The target is bacterial ammonia monooxygenase, possibly just one domain of it.

Target sequence: MSAIGQKLRKTQGGIILWCPACHSGHEVKLGRNGWAWNNRDDSPTIIPSVYMSVGDWKCHCIVKDGRIEYLTDSTHDLRGKSVELPDWPFSGEPT

Starting antibody Fv, with its heavy chain (HC) and light chain (LC) each numbered sequentially: VH: QVQLQESGAELVRPGASVKLSCKASGYTSISSISNWVKQRPGQGLEWIGNIYTYRGSTNYNQKFKDKATLTVDKSSNTAYIQLSSPTSEDSAVYYCTRIDDNGIYWGQGTTLTVSA VL: DIQLTQSPALMSASPGEKVTMTCSASSSVGGIYWYQQKPRSSPKPWIYLTNNLASGVPARFSGSGSGTSYSLTISSMEAEDAATYYCQQIFEDPWTFGGGTKLELK

Predicted starting complex, target first:
């Protein structure tokens, strides 16, 4: 079962959301060190944040009530800005 | 390692506003969430509310919305709770907690006594 | 608000006994956090999100559950396990704690 509504997909250890700044999915591994998801697929909240780093590229954001707020320690052009969490872009059909 | 140091015990008269502090030291993230928890003697834990350190956004337990005001000072990495018009029902230990990318941390607690 | 009901409120166990305590949510949650509290001390994170032991927690502890029903189990009671255990949900505001289960050494 890979789809979790329109916006999220299930992984082995957690969930994945689409990041428009990185043009990629960001996996959130649930259950470690206080990381959690509020179980809402249309307006998800991730506690405390979502983080991805590849080389010198850094994306760090707060996902709350279906919105992404990119933190200023991110290296990309959306740092400091807020956007709506998009639908997952490849499969439109929930399972 | 994050450490949370709360302000010292307080004894106040009813109605005299009081402000408790919680200073974080060690590694801290701009994405951290500070929480305040009340525990009366011999009783369980009550969540008062939280504050997102990054923008100061707050969420309150409705029971405490007219009682507590949460703030943060990012430059000193200190969270605050202000209690308005304290009564004997506000006598308790007040814990600060912090959730960040590395875990959940608790302060040592601040005992507030509101004189009868 | 999501209410968490812990049962039993008070229990005793002898060294070596299996201990199970429960946390029931008034509506479905995404998971439960457990804290251990001893007298004169702050609560300590014990189990993260249902079944992930915090660092330093002995392997005799485990957690399980889903939806509205969760439990904490000690496979073999030790004297140091005597404490009050609280469950918490952070799924929905306001975040709520259970009333606690006080576990005493018999």
């Amino acid at each position: 079962m890979s789809a979790i509504g329109q916006k999220l997909r299930k992984t082995q250890g957690g969930i994945i959301l689409w990041c428009p700044a990185c043009h990629s999915g960001h996996e959130v591994k649930l259950g470690r060190n206080g990381w959690a998801w509020n179980n809402r697929d249309d307006s998800p909240t991730i506690i405390p944040s979502v983080y991805m780093s590849v080389g010198d590229w850094k994306c760090h954001c707060i996902v709350k009530d279906g919105r992404i707020e990119y933190l200023t320690d991110s290296t990309h052009d959306l740092r400091g800005k807020s956007v709506e969490l998009p639908d997952w872009p490849f499969s439109g059909e929930p399972t | 390692q994050v450490q949370l140091q709360e302000s010292g015990a307080e004894l106040v008269r009813p109605g005299a506003s009081v402000k408790l502090s919680c200073k974080a030291s060690g590694y801290t993230s701009i994405s951290s969430i500070s929480n305040w928890v009340k525990q009366r003697p011999g009783q369980g834990l009550e969540w008062i509310g939280n504050i997102y350190t990054y923008r100061g956004s707050t969420n309150y337990n409705q029971k405490f919305k007219d009682k507590a005001t949460l703030t943060v000072d990012k430059s000193s990495n200190t969270a605050y709770i202000q209690l308005s018009s304290p009564t004997s029902e506000d006598s308790a230990v007040y814990y600060c907690t912090r959730i960040d990318d590395n875990g959940i941390y608790w302060g040592q607690g601040t005992t507030l006594t509101v004189s009868a | 608000d999501i209410q968490l009901t812990q049962s039993p409120a008070l229990m005793s166990a002898s060294p070596g006994e299996k201990v199970t305590m429960t946390c029931s949510a008034s509506s479905s949650v995404g998971g439960i956090y457990w804290y251990q509290q001893k007298p004169r001390s702050s609560p300590k994170p014990w189990i993260y999100l249902t079944n992930n032991l915090a660092s330093g927690v002995p392997a005799r502890f485990s957690g399980s559950g889903s939806g509205t029903s969760y439990s904490l189990t000690i496979s073999s009671m030790e004297a140091e396990d005597a404490a009050t255990y609280y469950c918490q949900q952070i799924f929905e505001d306001p975040w709520t704690f259970g009333g606690g289960t006080k576990l005493e050494l018999k």

Every structure and binding effect described here is a computed prediction, not a measurement.

Q: Round 1 tries HC S31N + HC I33L + LC E92I. In CDR-H1, S31 hydrogen-bonds to target S49 and H60, and I33 rests on target I47 and P48. LC E92 has no stable contact. What happens?

A: Predicted binding is greatly reduced, and the starting design stays. No reliable pose emerges. Reshaping two nearby contact residues may spoil the fit, but the changes cannot be separated.

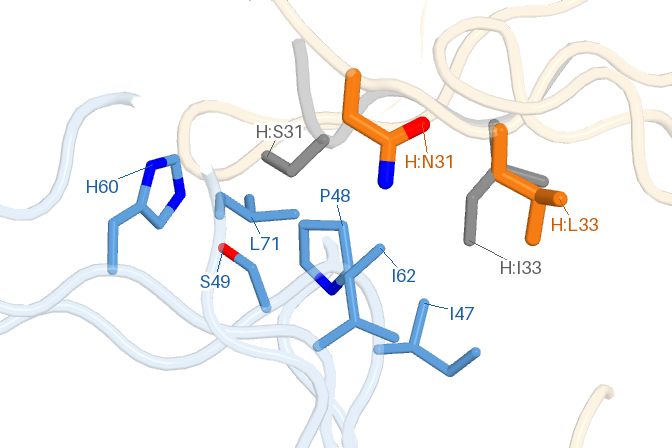
HC S31N + HC I33L near target I47, P48, S49 and H60, with old side chains gray, new ones orange and target residues blue. Only one of the repeated predictions is pictured each time, with dashes for its possible hydrogen bonds; only those that persist from model to model count as bonds in the text.

Q: In CDR-H2, R55 forms a salt bridge with target E69. HC D100 grazes target N33 and P48, and LC Y33 grazes target G34, W35 and A36. How does HC R55Y + HC D100E + LC Y33F fare?

A: It gives a large predicted gain and becomes the running best. The pose shifts: HC Y55 lies against target L71 and hydrogen-bonds to T72, while HC I30 moves from target L71 and D73 to Y51. HC E100 and LC F33 make only glancing contact. A ring that covers leucine plausibly offers more than an exposed salt bridge, though no change is tested alone.

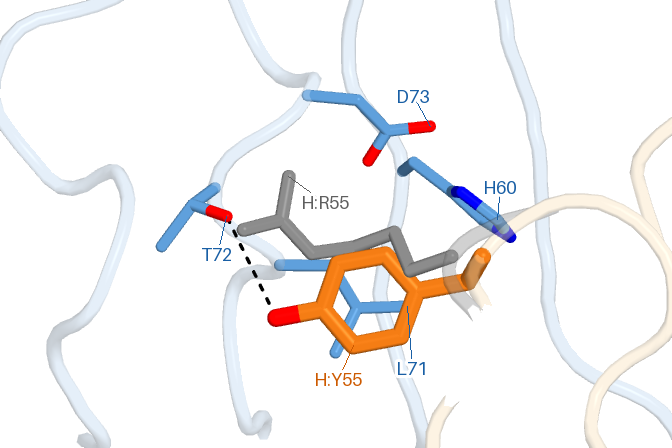
HC R55Y with target H60, L71, T72 and D73.

Q: LC F91, in CDR-L3, sits against target A36, W37, N38, T45 and I47, while LC A54 skims target R32. What does LC A54G + LC F91D do?

A: It is predicted to impair binding severely, and the model cannot place the antibody reliably. Aspartate probably suits this largely nonpolar patch poorly, being small and costly to strip of water.

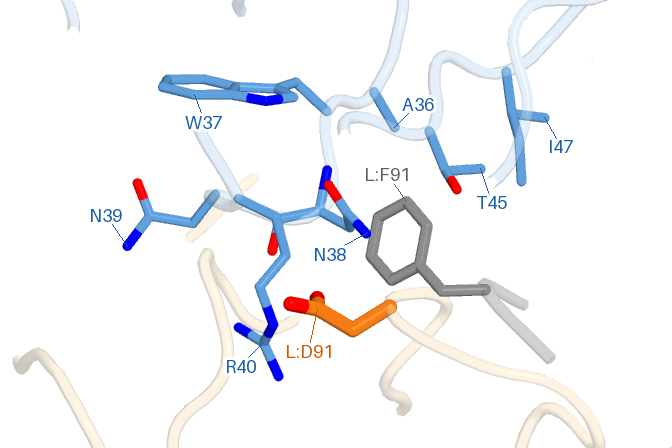
LC F91D with target A36, W37, N38, T45 and I47.

Q: HC S31 now touches target P48 and hydrogen-bonds with S49, and HC Y55 meets target L71 and T72. What follows from HC S31H + HC Y55E?

A: A large predicted loss follows. HC H31 reaches target W35 and Y51 and still bonds to the S49 backbone. HC E55 keeps the L71 and T72 contacts but also lies against target D73, where like charges may repel. LC F91 loses target I47, so the histidine's bulk could also be disturbing the fit.

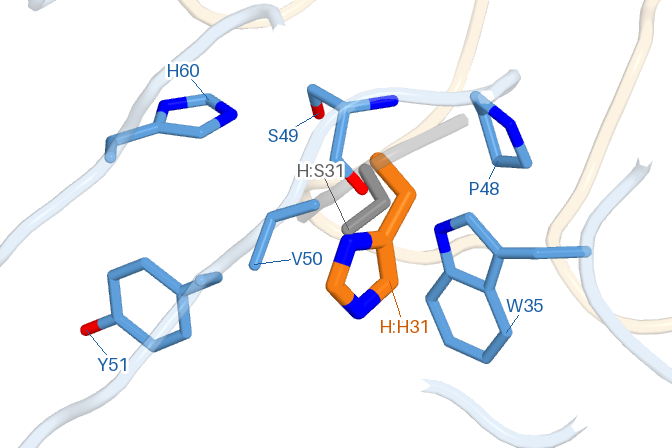
HC S31H with target W35, P48, S49 and Y51.

Q: HC I30 leans on target Y51 and H60, next to HC S31 on target P48 and S49. How does HC I30P + HC S31T compare with the running best?

A: It is predicted to bind far more weakly. HC P30 keeps target Y51 and makes a backbone hydrogen bond to H60, while HC T31 spans target P48 to Y51. These contacts do not explain the loss, although proline may strain the loop.

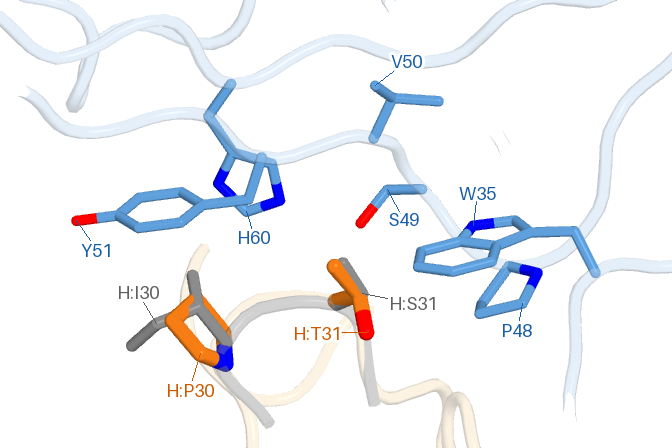
HC I30P + HC S31T with target P48, S49, V50, Y51 and H60.

Q: Round 6 tries HC Y55R + LC S28D + LC L53T. HC Y55 contacts target L71 and T72, LC S28 brushes target R40, and the LC L53 backbone bonds to target R32. What is the result?

A: Predicted binding is reduced. HC R55 finds no lasting partner. LC T53 keeps the backbone bond, and LC D28 and E92 both engage target R40. These additions apparently fail to make up for the missing tyrosine.

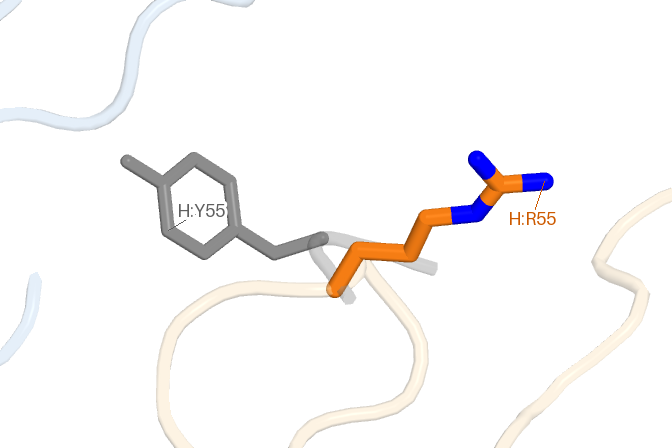
HC Y55R, with no target residue near enough to be drawn.

Q: In CDR-H3, I99 touches target I47 and P48, while LC D93 forms a salt bridge with target K64. What about HC I99G + LC D93H?

A: The predicted loss is large, with no dependable pose. Glycine removes a hydrophobic side chain and loosens the loop, and histidine removes the negative charge facing lysine. Either could be responsible.

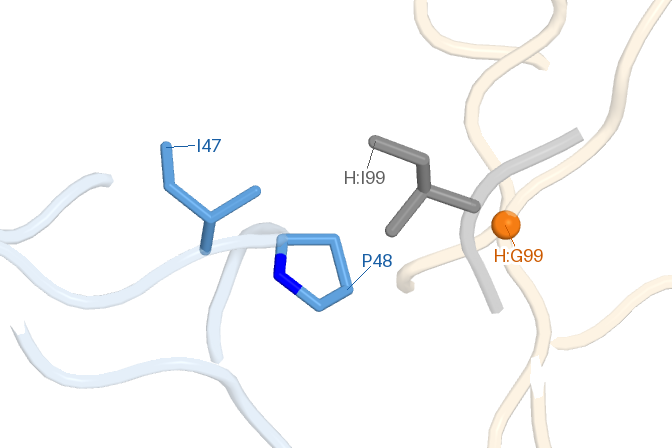
HC I99G with target I47 and P48.

Q: HC S31 contacts target P48 and S49, and HC E100 only skims target G34 and P48. What does HC S31T + HC E100D bring?

A: This pair is predicted to improve binding and becomes the running best. HC T31 keeps both contacts and a backbone bond to target S49. HC D100, the starting residue restored, stays peripheral, but neighboring D101 gains a backbone bond with target G34, while HC I99 leaves target I47 and P48. Threonine's branching or the shorter acid may settle these loops. In hindsight, proline is the likelier problem in round 5.

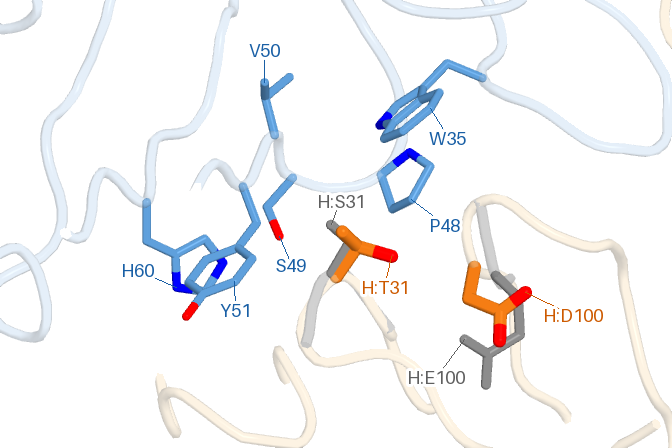
HC S31T + HC E100D with target W35, P48, S49 and Y51.

Q: HC I33 rests on target P48, and LC D93 still pairs with target K64. How does HC I33F + LC D93T turn out?

A: Predicted binding is sharply reduced, and no convincing pose is found. The ring may crowd target P48, and threonine cannot form the salt bridge. As in round 1, a change at HC I33 accompanies a loss without being isolated.

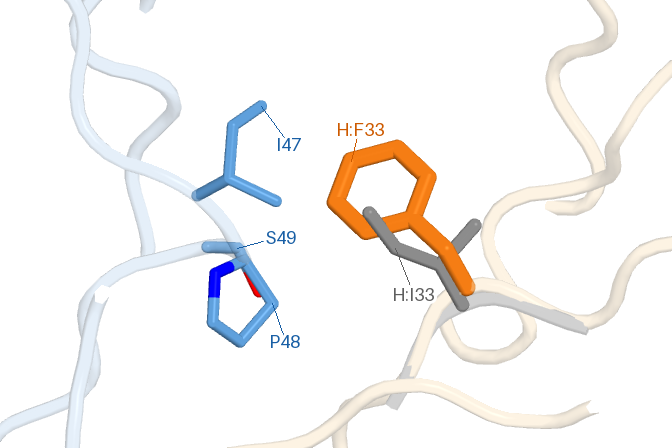
HC I33F with target I47, P48 and S49.

Q: HC I30 lies against target Y51, and HC Y55 against target L71 and T72. What is the effect of HC I30L + HC Y55F?

A: The variant is predicted to bind much more weakly and has no trustworthy pose. Isoleucine's exact shape or tyrosine's hydroxyl may matter. The running best shows no hydrogen bond from HC Y55, however, so a lost bond is not an evident explanation.

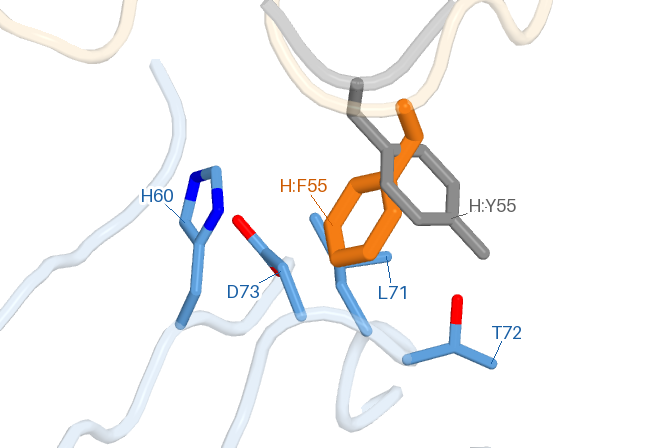
HC Y55F with target H60, L71, T72 and D73.

Q: Round 11 combines HC T31S + LC G30A + LC Y48V. HC T31 meets target P48 and S49, the LC G30 backbone bonds to target N39, and framework residue LC Y48 lies along target R32. What happens?

A: The result is a large predicted loss. HC S31 still bonds with target S49, LC A30 keeps its bond and also touches target N38, and LC V48 still reaches target R32. The contacts reveal little, though valine presumably covers arginine less well than a flat ring.

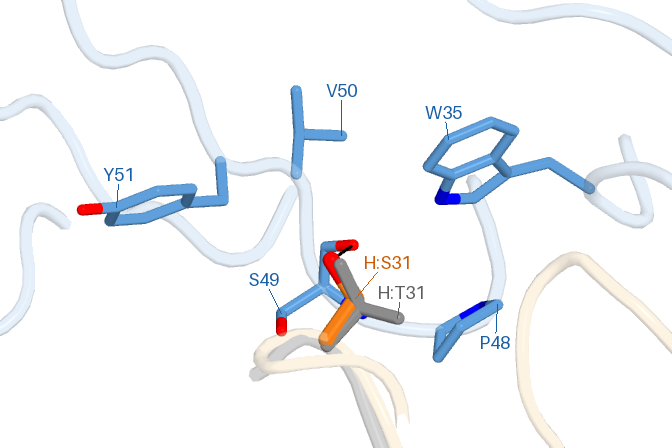
HC T31S with target P48, S49 and Y51.

Q: With LC G30 bonded to target N39 and LC Y48 against target R32, how does LC G30N + LC Y48D fare?

A: It is predicted to impair binding greatly, leaving the pose uncertain. Aspartate could in principle pair with arginine, but together with round 11 this suggests that the ring, the glycine or both are hard to replace.

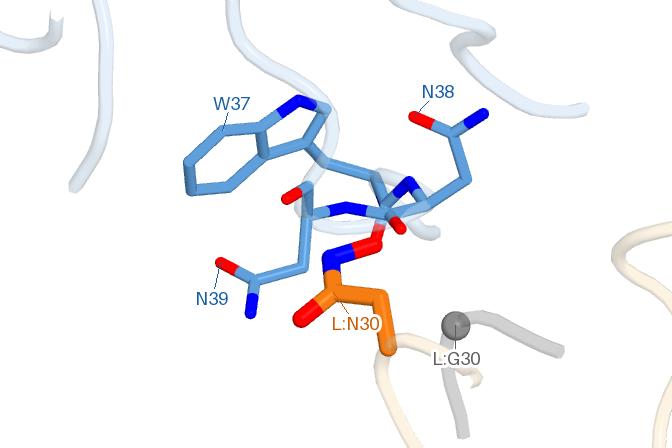
LC G30N with target W37, N38 and N39.

Q: HC T31 contacts target P48 and S49, HC Y55 contacts target L71 and T72, and LC N51 has no regular partner. What comes of HC T31S + HC Y55R + LC N51S?

A: Predicted binding is much reduced. The heavy chain is back to its starting sequence, and the pose shifts toward the starting contacts: HC R55 pairs with target E69, S31 bonds to target H60, and I30 returns to target L71 and D73. LC S51 stays unengaged. This supports the idea that HC T31 and Y55 help hold the better-scoring arrangement.

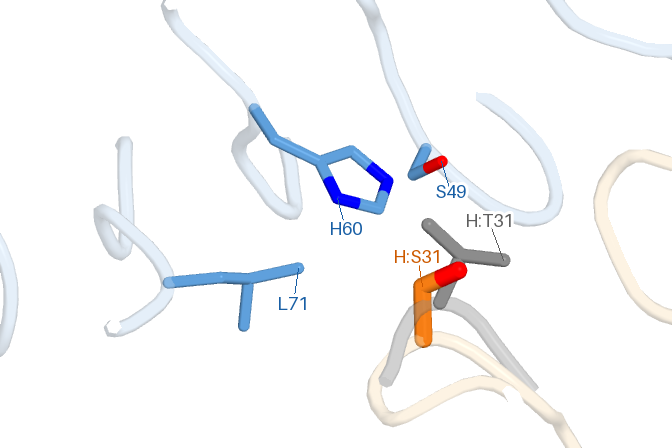
HC T31S with target S49, H60 and L71.

Q: LC F91 covers target A36, W37, N38 and I47. HC N102 brushes target R32 and N33, and LC S28 has no stable contact. What does HC N102S + LC S28T + LC F91I do?

A: It brings a large predicted loss. LC I91 keeps target A36, W37 and N38 but misses I47, while HC S102 and LC T28 remain marginal. Isoleucine is probably too short to span the patch.

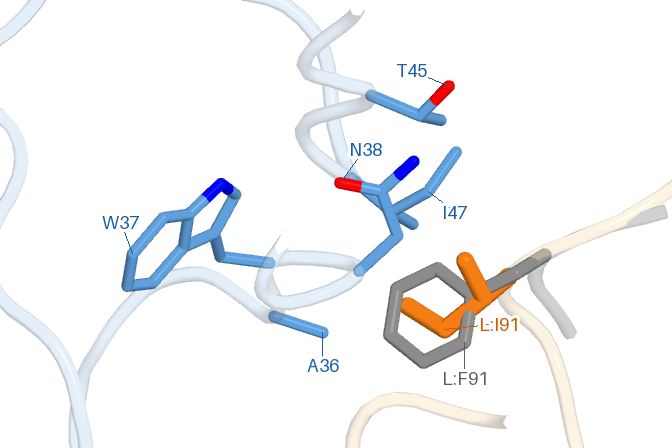
LC F91I with target A36, W37, N38, T45 and I47.

Q: LC G30 bonds to target N39, and LC F91 bridges target W37 and I47. How does LC G30R + LC F91L compare?

A: It is predicted to bind far more weakly, with no settled pose. Arginine may be too bulky in place of glycine, and leucine, like isoleucine, may lack the ring's reach.

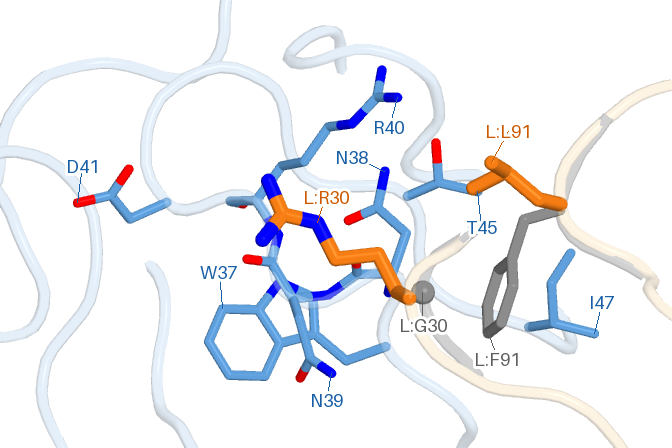
LC G30R + LC F91L with target W37, N38, N39, R40 and I47.

The best design overall comes from round 8 and carries HC S31T + HC R55Y + LC Y33F. It is predicted to bind far more tightly than the start, with moderate confidence in the modelled interface.

Final sequence: VH: QVQLQESGAELVRPGASVKLSCKASGYTSITSISNWVKQRPGQGLEWIGNIYTYYGSTNYNQKFKDKATLTVDKSSNTAYIQLSSPTSEDSAVYYCTRIDDNGIYWGQGTTLTVSA VL: DIQLTQSPALMSASPGEKVTMTCSASSSVGGIFWYQQKPRSSPKPWIYLTNNLASGVPARFSGSGSGTSYSLTISSMEAEDAATYYCQQIFEDPWTFGGGTKLELK

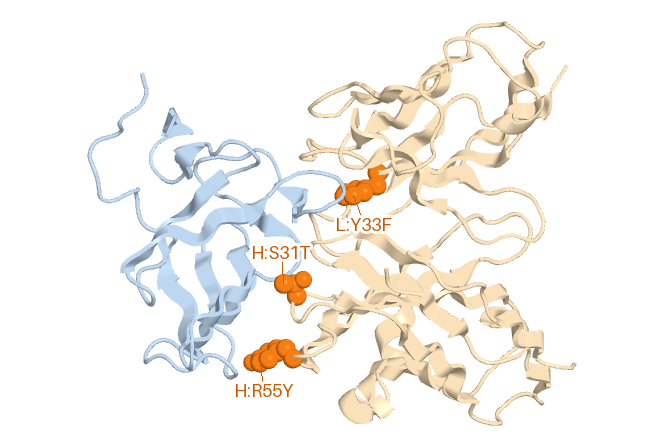
The whole final complex, with the target pale blue, the binder pale orange and side chains that differ from the start as orange spheres.

The predictions favor aromatic residues at the edges of this site: tyrosine at HC 55 against target L71 and T72, phenylalanine at LC 91 across target A36, W37, N38 and I47, and tyrosine at LC 48 along target R32. In the middle they favor a small threonine at HC 31 beside target P48 and S49, flanked by isoleucines at HC 30 and 33 on target Y51 and P48, with LC I90 and W95 covering target I47. Polar support comes from LC D93 opposite target K64 and from backbone bonds, including LC G30 to target N39 and HC D101 to target G34.

They disfavor charge at HC 55, non-aromatic residues at LC 48 and 91, proline at HC 30, bulk at HC 31, any side chain at LC 30 and loss of the acid at LC 93. Since every round combines changes, each of these preferences remains an inference.